The binder covers a stretch of β-strands and adjoining loops on a BrnT family toxin from Chroococcales. This surface mixes aliphatic and aromatic side chains with several acidic ones, and the starting design, a helical minibinder of 82 residues, meets it mainly through helix 3. All structures and binding outcomes described here are computed rather than measured.

Target sequence: MEFEWDIDKNKANQKKHKISFEEAAEIFPYPTYEIVDTRIDYGEIRYIAIGSNSQLTIMTVVYTETEGRLRLISARRANTKEQELHYDYRT

Starting binder sequence: QLERSPEAYQRAMERLPDEAARAVSEVRALGGRDPERIERIFARLERVFDEELARFEGRGRRYVQAAKDLYFRTLRKVVAAQ

Modelled complex:
Amino acid sequence: MEFEWDIDKNKANQKKHKISFEEAAEIFPYPTYEIVDTRIDYGEIRYIAIGSNSQLTIMTVVYTETEGRLRLISARRANTKEQELHYDYRT
Amino acid sequence: QLERSPEAYQRAMERLPDEAARAVSEVRALGGRDPERIERIFARLERVFDEELARFEGRGRRYVQAAKDLYFRTLRKVVAAQ
């Protein structure tokens, strides 16, 4: 699984949310709860993934996919509702 | 008349995630056993999405297609992990 991102967006995401895109990518080897992001017409298809890494940090990650690569767009810690969705999906 | 709006897609997505989640739960309960039942689970889910796709055109259809691609990728990942 290959990842990519905009370096400036990664820096902005770290300042705003205290999560790097390197950390966000760690959720994808594990099961994720995912939906298509229809909140805005971005001009491309975007997905929302809720998942955890090996340190059990639960994150909400927005990404797009092209030719097998995942481009990370934003990432933050999951809120209470999102954590419940991820937990229920896994159990 | 075919549906084109993102709002119509949102109504479809009130049901489709539940259907996909049920498929995941059913596959997990099989634990890698009974490949014919796994195949029937995939076929059922595909019929559900294809029926919805037939109701859409334009951007709405692309969103429903994106949802189908996402959920089947996820379901295949669940199968492979068993």

Each variant is made from and compared with the reference, the best design up to that point.

## Variant 1: K77R

Lys77, in binder helix 3, hydrogen-bonds to the backbone of target Phe28. With arginine here, predicted affinity rises sharply, and the variant becomes the reference. Arg77 packs against target Met1 and forms a salt bridge with target Glu34, while binder Arg73 gains contact with target Glu65. The longer reach and broader charged group of arginine probably allow it to engage both of its new partners.

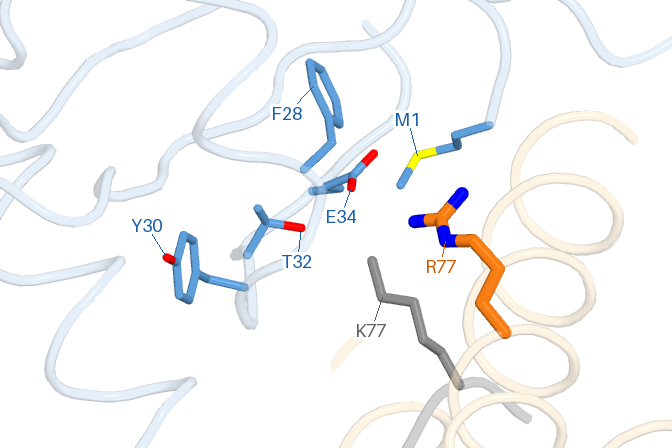
K77R with target Met1, Phe28 and Glu34; in close-ups the old side chain is gray, the new one orange and target residues blue. Here and below, any dashes link polar atoms that lie close in one sampled model; the discussion ignores those that don't recur across predictions.

## Variant 2: P6L

Pro6, in helix 1, has no stable contact with the target. The leucine variant is predicted to bind worse and is set aside. Leu6 only grazes target Thr38, so it may add hydrophobic surface with little opportunity to bury it.

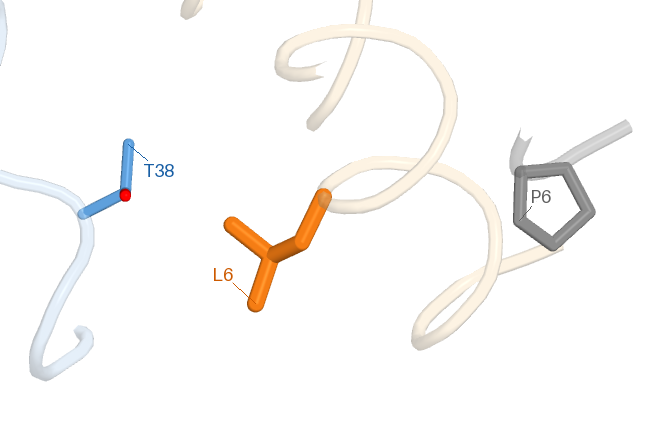
P6L near target Thr38, with the earlier binder superposed on the new pose.

## Variant 3: R62H

Arg62 of helix 3 makes marginal contact with target Ile45. Predicted affinity falls with histidine, so arginine stays. His62 does pack against Ile45, but binder Ala66 loses its packing with target Tyr47, suggesting that the new contact comes at the expense of a more useful one.

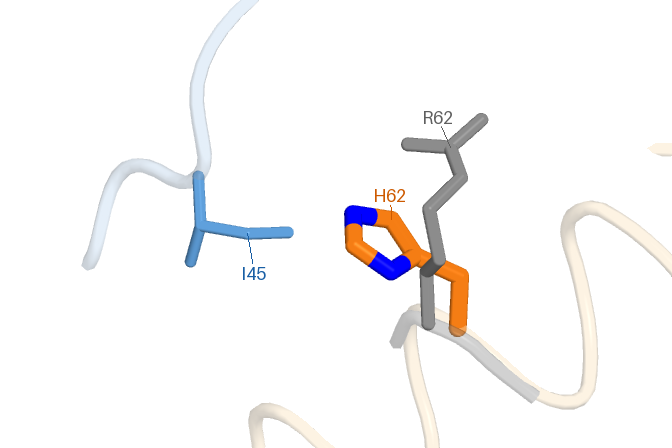
R62H beside target Ile45.

## Variant 4: P17L

Pro17 lies in helix 1 and does not consistently touch the target. Leucine is predicted to be beneficial and is carried forward. Leu17 rests against target Tyr33 and Tyr89, whose aromatic rings suit a nonpolar partner, and the gain probably comes from this added hydrophobic packing.

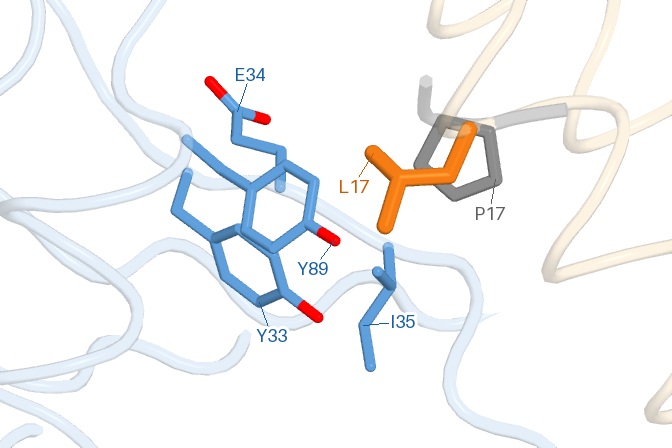
P17L with target Tyr33, Glu34, Ile35 and Tyr89.

## Variant 5: P6L

Pro6, still without a stable target partner, is changed to leucine in the reference that now carries Leu17. The change is again predicted to be deleterious, and proline is retained. Leu6 makes no lasting contact either, so the contacts do not explain the loss. Proline may simply suit the beginning of this helix.

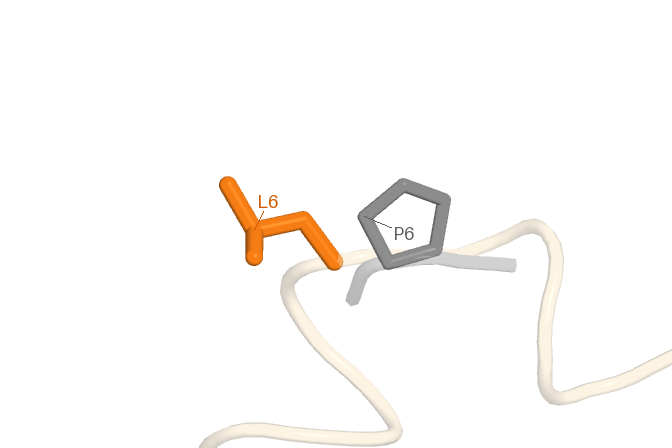
P6L, with no target residue close enough to be drawn.

## Variant 6: R73K

Arg73, in helix 3, hydrogen-bonds to target Tyr63 and lies against target Glu65. With lysine, the design is predicted to bind worse, and the reference stands. Lys73 forms a salt bridge with Glu65, and binder Arg59 gains packing with target Asp41, but the bond to the tyrosine is gone. Positive charge alone therefore seems insufficient to replace the guanidinium group.

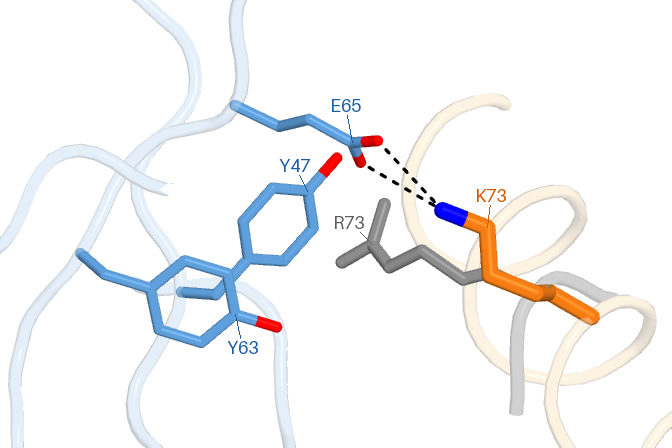
R73K with target Tyr47, Tyr63 and Glu65.

## Variant 7: S25Q

Ser25 of helix 1 has no persistent target contact. Glutamine is predicted to be neutral and is not adopted. Gln25 likewise finds no partner, which probably accounts for the indifference, although binder Arg59 again picks up packing with target Asp41.

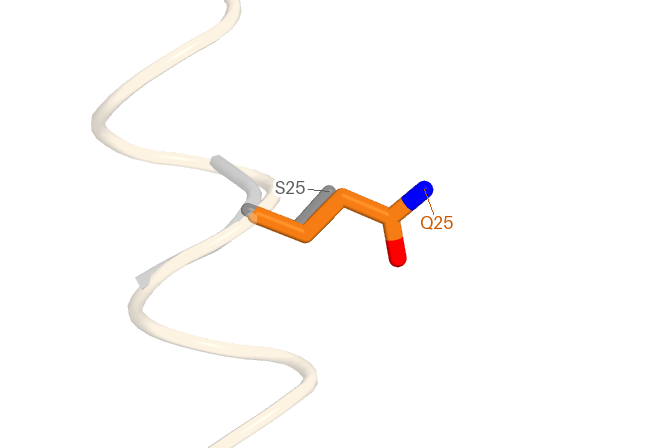
S25Q, with no target residue near enough to show.

## Variant 8: A66Y

Ala66, in helix 3, nestles among target Val36, Ile45 and Tyr47 and makes a backbone hydrogen bond to that tyrosine. Predicted affinity falls steeply with tyrosine at position 66, and the change is discarded. The variant cannot be placed reliably on the target. A space that fits a methyl group is probably too small for an aromatic ring.

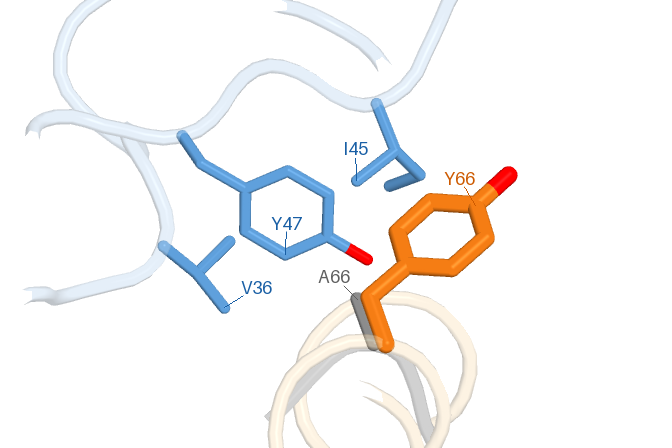
A66Y with target Val36, Ile45 and Tyr47, the variant superposed on the earlier design's pose.

## Variant 9: V24I

Val24 in helix 1 packs against Thr91, the last residue of the target. The isoleucine variant is predicted to bind better and becomes the reference. Ile24 keeps the same partner, while binder Asp18 gains a hydrogen bond to target Tyr89 and binder Arg59 gains packing with target Asp41. The slightly larger side chain may improve how helix 1 is seated.

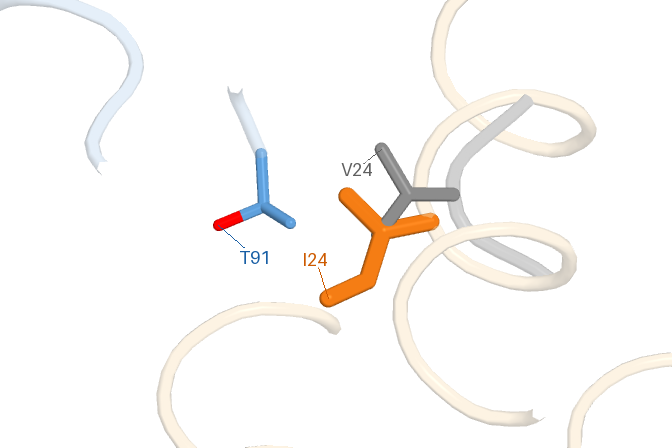
V24I beside target Thr91.

## Variant 10: R77K

In the current reference, Arg77 contacts target Met1 but no longer shows the salt bridge to target Glu34. Restoring lysine lowers predicted affinity, so arginine is kept. Lys77 only brushes target Met1 and Phe28, which suggests that the advantage of arginine lies at least partly in packing.

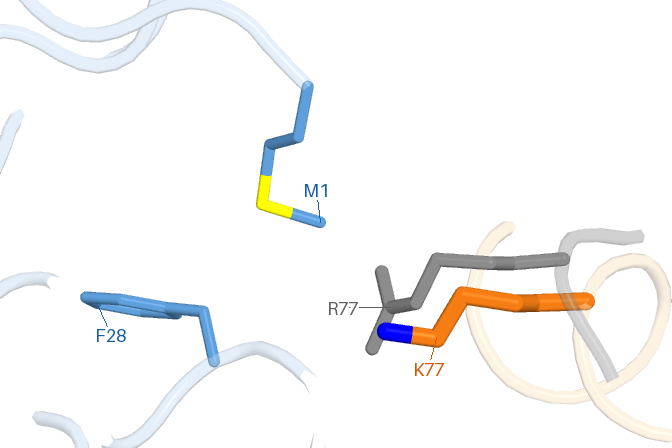
R77K with target Met1 and Phe28.

## Variant 11: A66R

Ala66, still set against target Val36, Ile45 and Tyr47, is changed to arginine. This is predicted to be strongly deleterious, and alanine remains. No dependable binding arrangement emerges. As with tyrosine, bulk is the likely cause, perhaps compounded here by placing a charge among nonpolar side chains.

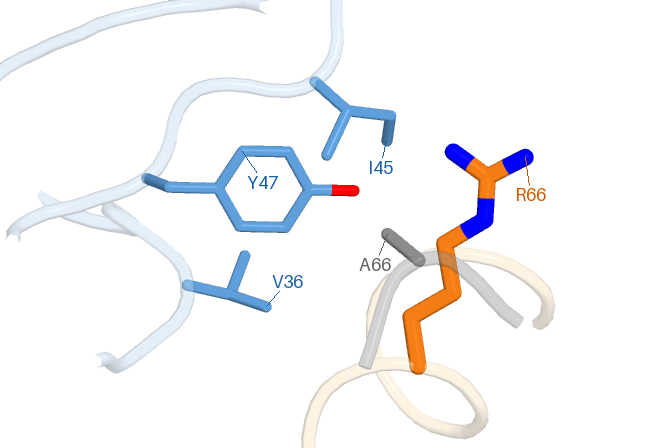
A66R with target Val36, Ile45 and Tyr47.

## Variant 12: L70I

Leu70, one helical turn beyond Ala66, lies on target Glu34, Ile35 and Tyr47. With isoleucine, the design is predicted to bind far worse and is dropped. Its position on the target is uncertain, so no new contacts can be assigned. The two side chains are equal in size, but isoleucine branches closer to the backbone, which points to a requirement for shape as well as hydrophobicity.

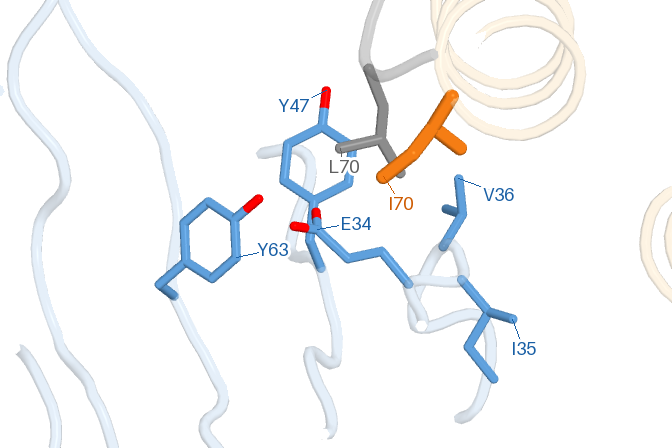
L70I with target Glu34, Ile35, Val36, Tyr47 and Tyr63.

## Variant 13: R59N

Arg59, early in helix 3, packs against target Asp41 and forms a salt bridge with it. Predicted affinity falls with asparagine, leaving the reference unchanged. Asn59 has no stable target contact, and new packing between binder Arg62 and target Ile45 apparently does not compensate. Asparagine may be too short to reach the loop bearing Asp41.

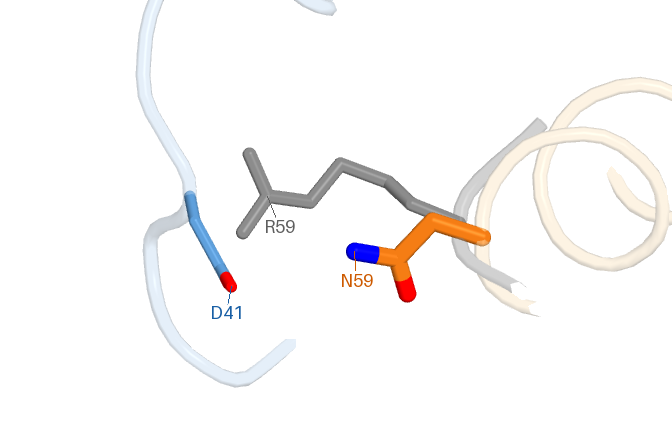
R59N near target Asp41.

## Variant 14: Y71E

Tyr71 of helix 3 leans on target Glu34 and hydrogen-bonds to its backbone. Glutamate brings a large fall in predicted affinity and is rejected. Glu71 makes only glancing contact with target Glu34 and Tyr89. Binder Tyr9 gains contact with target Thr38, but binder Met13, Leu17 and Asp18 lose their respective contacts with target Val36, Tyr33 and Tyr89. Removing the ring and placing a negative charge near Glu34 plausibly unsettles helix 1 as well.

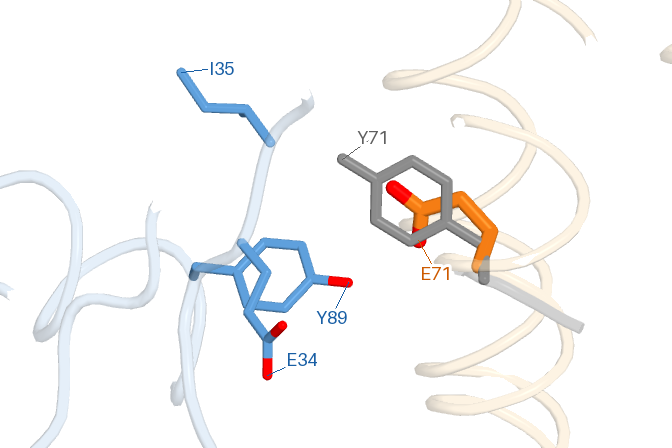
Y71E with target Glu34, Ile35 and Tyr89.

## Variant 15: D18E

Asp18, in helix 1, hydrogen-bonds to target Tyr89. Predicted affinity is about the same with glutamate, and aspartate stays in the reference. Glu18 holds no steady contact, implying that this hydrogen bond contributes little by itself.

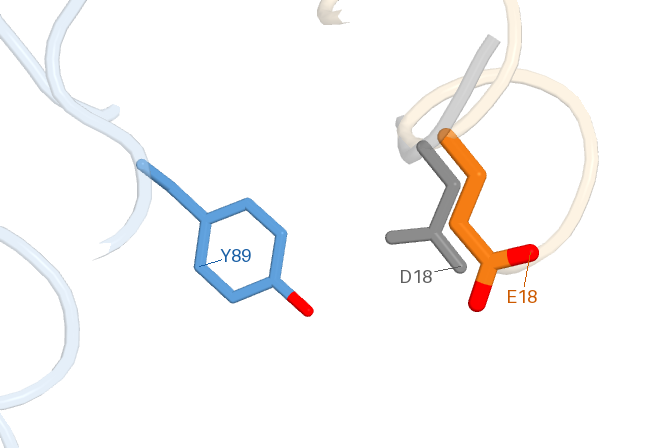
D18E near target Tyr89.

## Variant 16: R59Q

Arg59, with its packing and salt bridge to target Asp41, is changed to glutamine. The change is predicted to be neutral and is not carried forward. Gln59 just reaches Asp41. Taken with the asparagine result, this suggests that the salt bridge is dispensable and that side-chain length, or the greater helix propensity of arginine and glutamine, matters more.

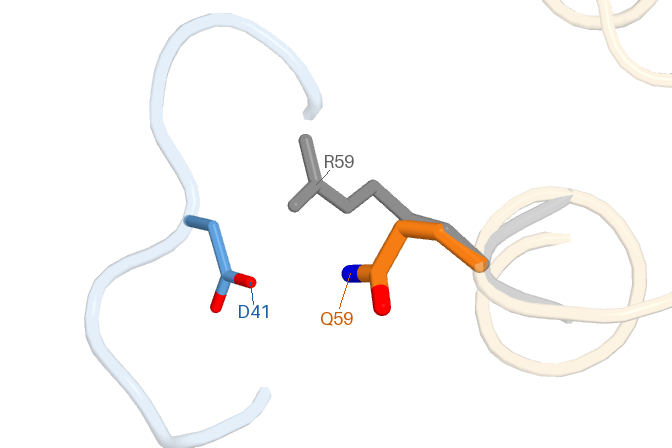
R59Q near target Asp41.

## The final design and what the predictions favor

The best design is variant 9, which carries K77R+P17L+V24I and is predicted to bind far better than the starting design, with a confidently modelled interface.

Final binder sequence: QLERSPEAYQRAMERLLDEAARAISEVRALGGRDPERIERIFARLERVFDEELARFEGRGRRYVQAAKDLYFRTLRRVVAAQ

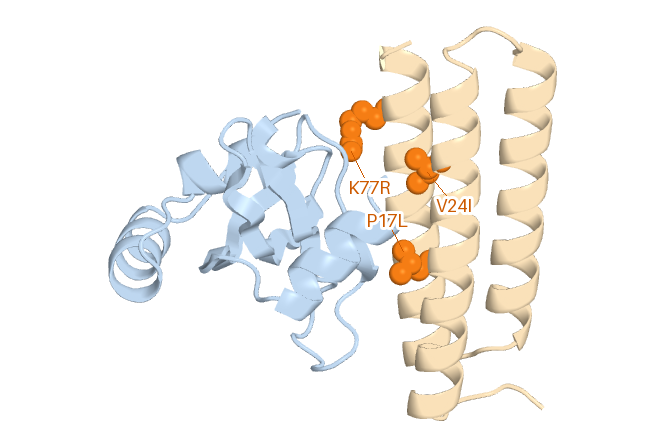
The final complex, with the target pale blue, the binder pale orange and side chains that differ from the start as orange spheres.

The predictions favor a close fit of helix 3 against the target's strands. This calls for a small residue, alanine, at binder position 66 facing target Val36, Ile45 and Tyr47, leucine at 70 over target Glu34, Ile35 and Tyr47, and tyrosine at 71 to bond with the Glu34 backbone. Arginine is preferred to lysine at both 73 and 77, while position 59 accepts arginine or glutamine.

Helix 1 is best served by hydrophobic side chains where they can reach the target: leucine at 17, which in the final model meets target Tyr33, Ile35 and Tyr89, and isoleucine at 24 against target Thr91. Positions 18 and 25 tolerate the polar changes tried. Binder Met13, Arg28 and Tyr63 also contact the target, but their preferences are untested.

The predictions weigh most heavily against bulk at 66, β-branching at 70 and an acidic replacement at 71. They also disfavor leucine at 6, asparagine at 59 and histidine at 62.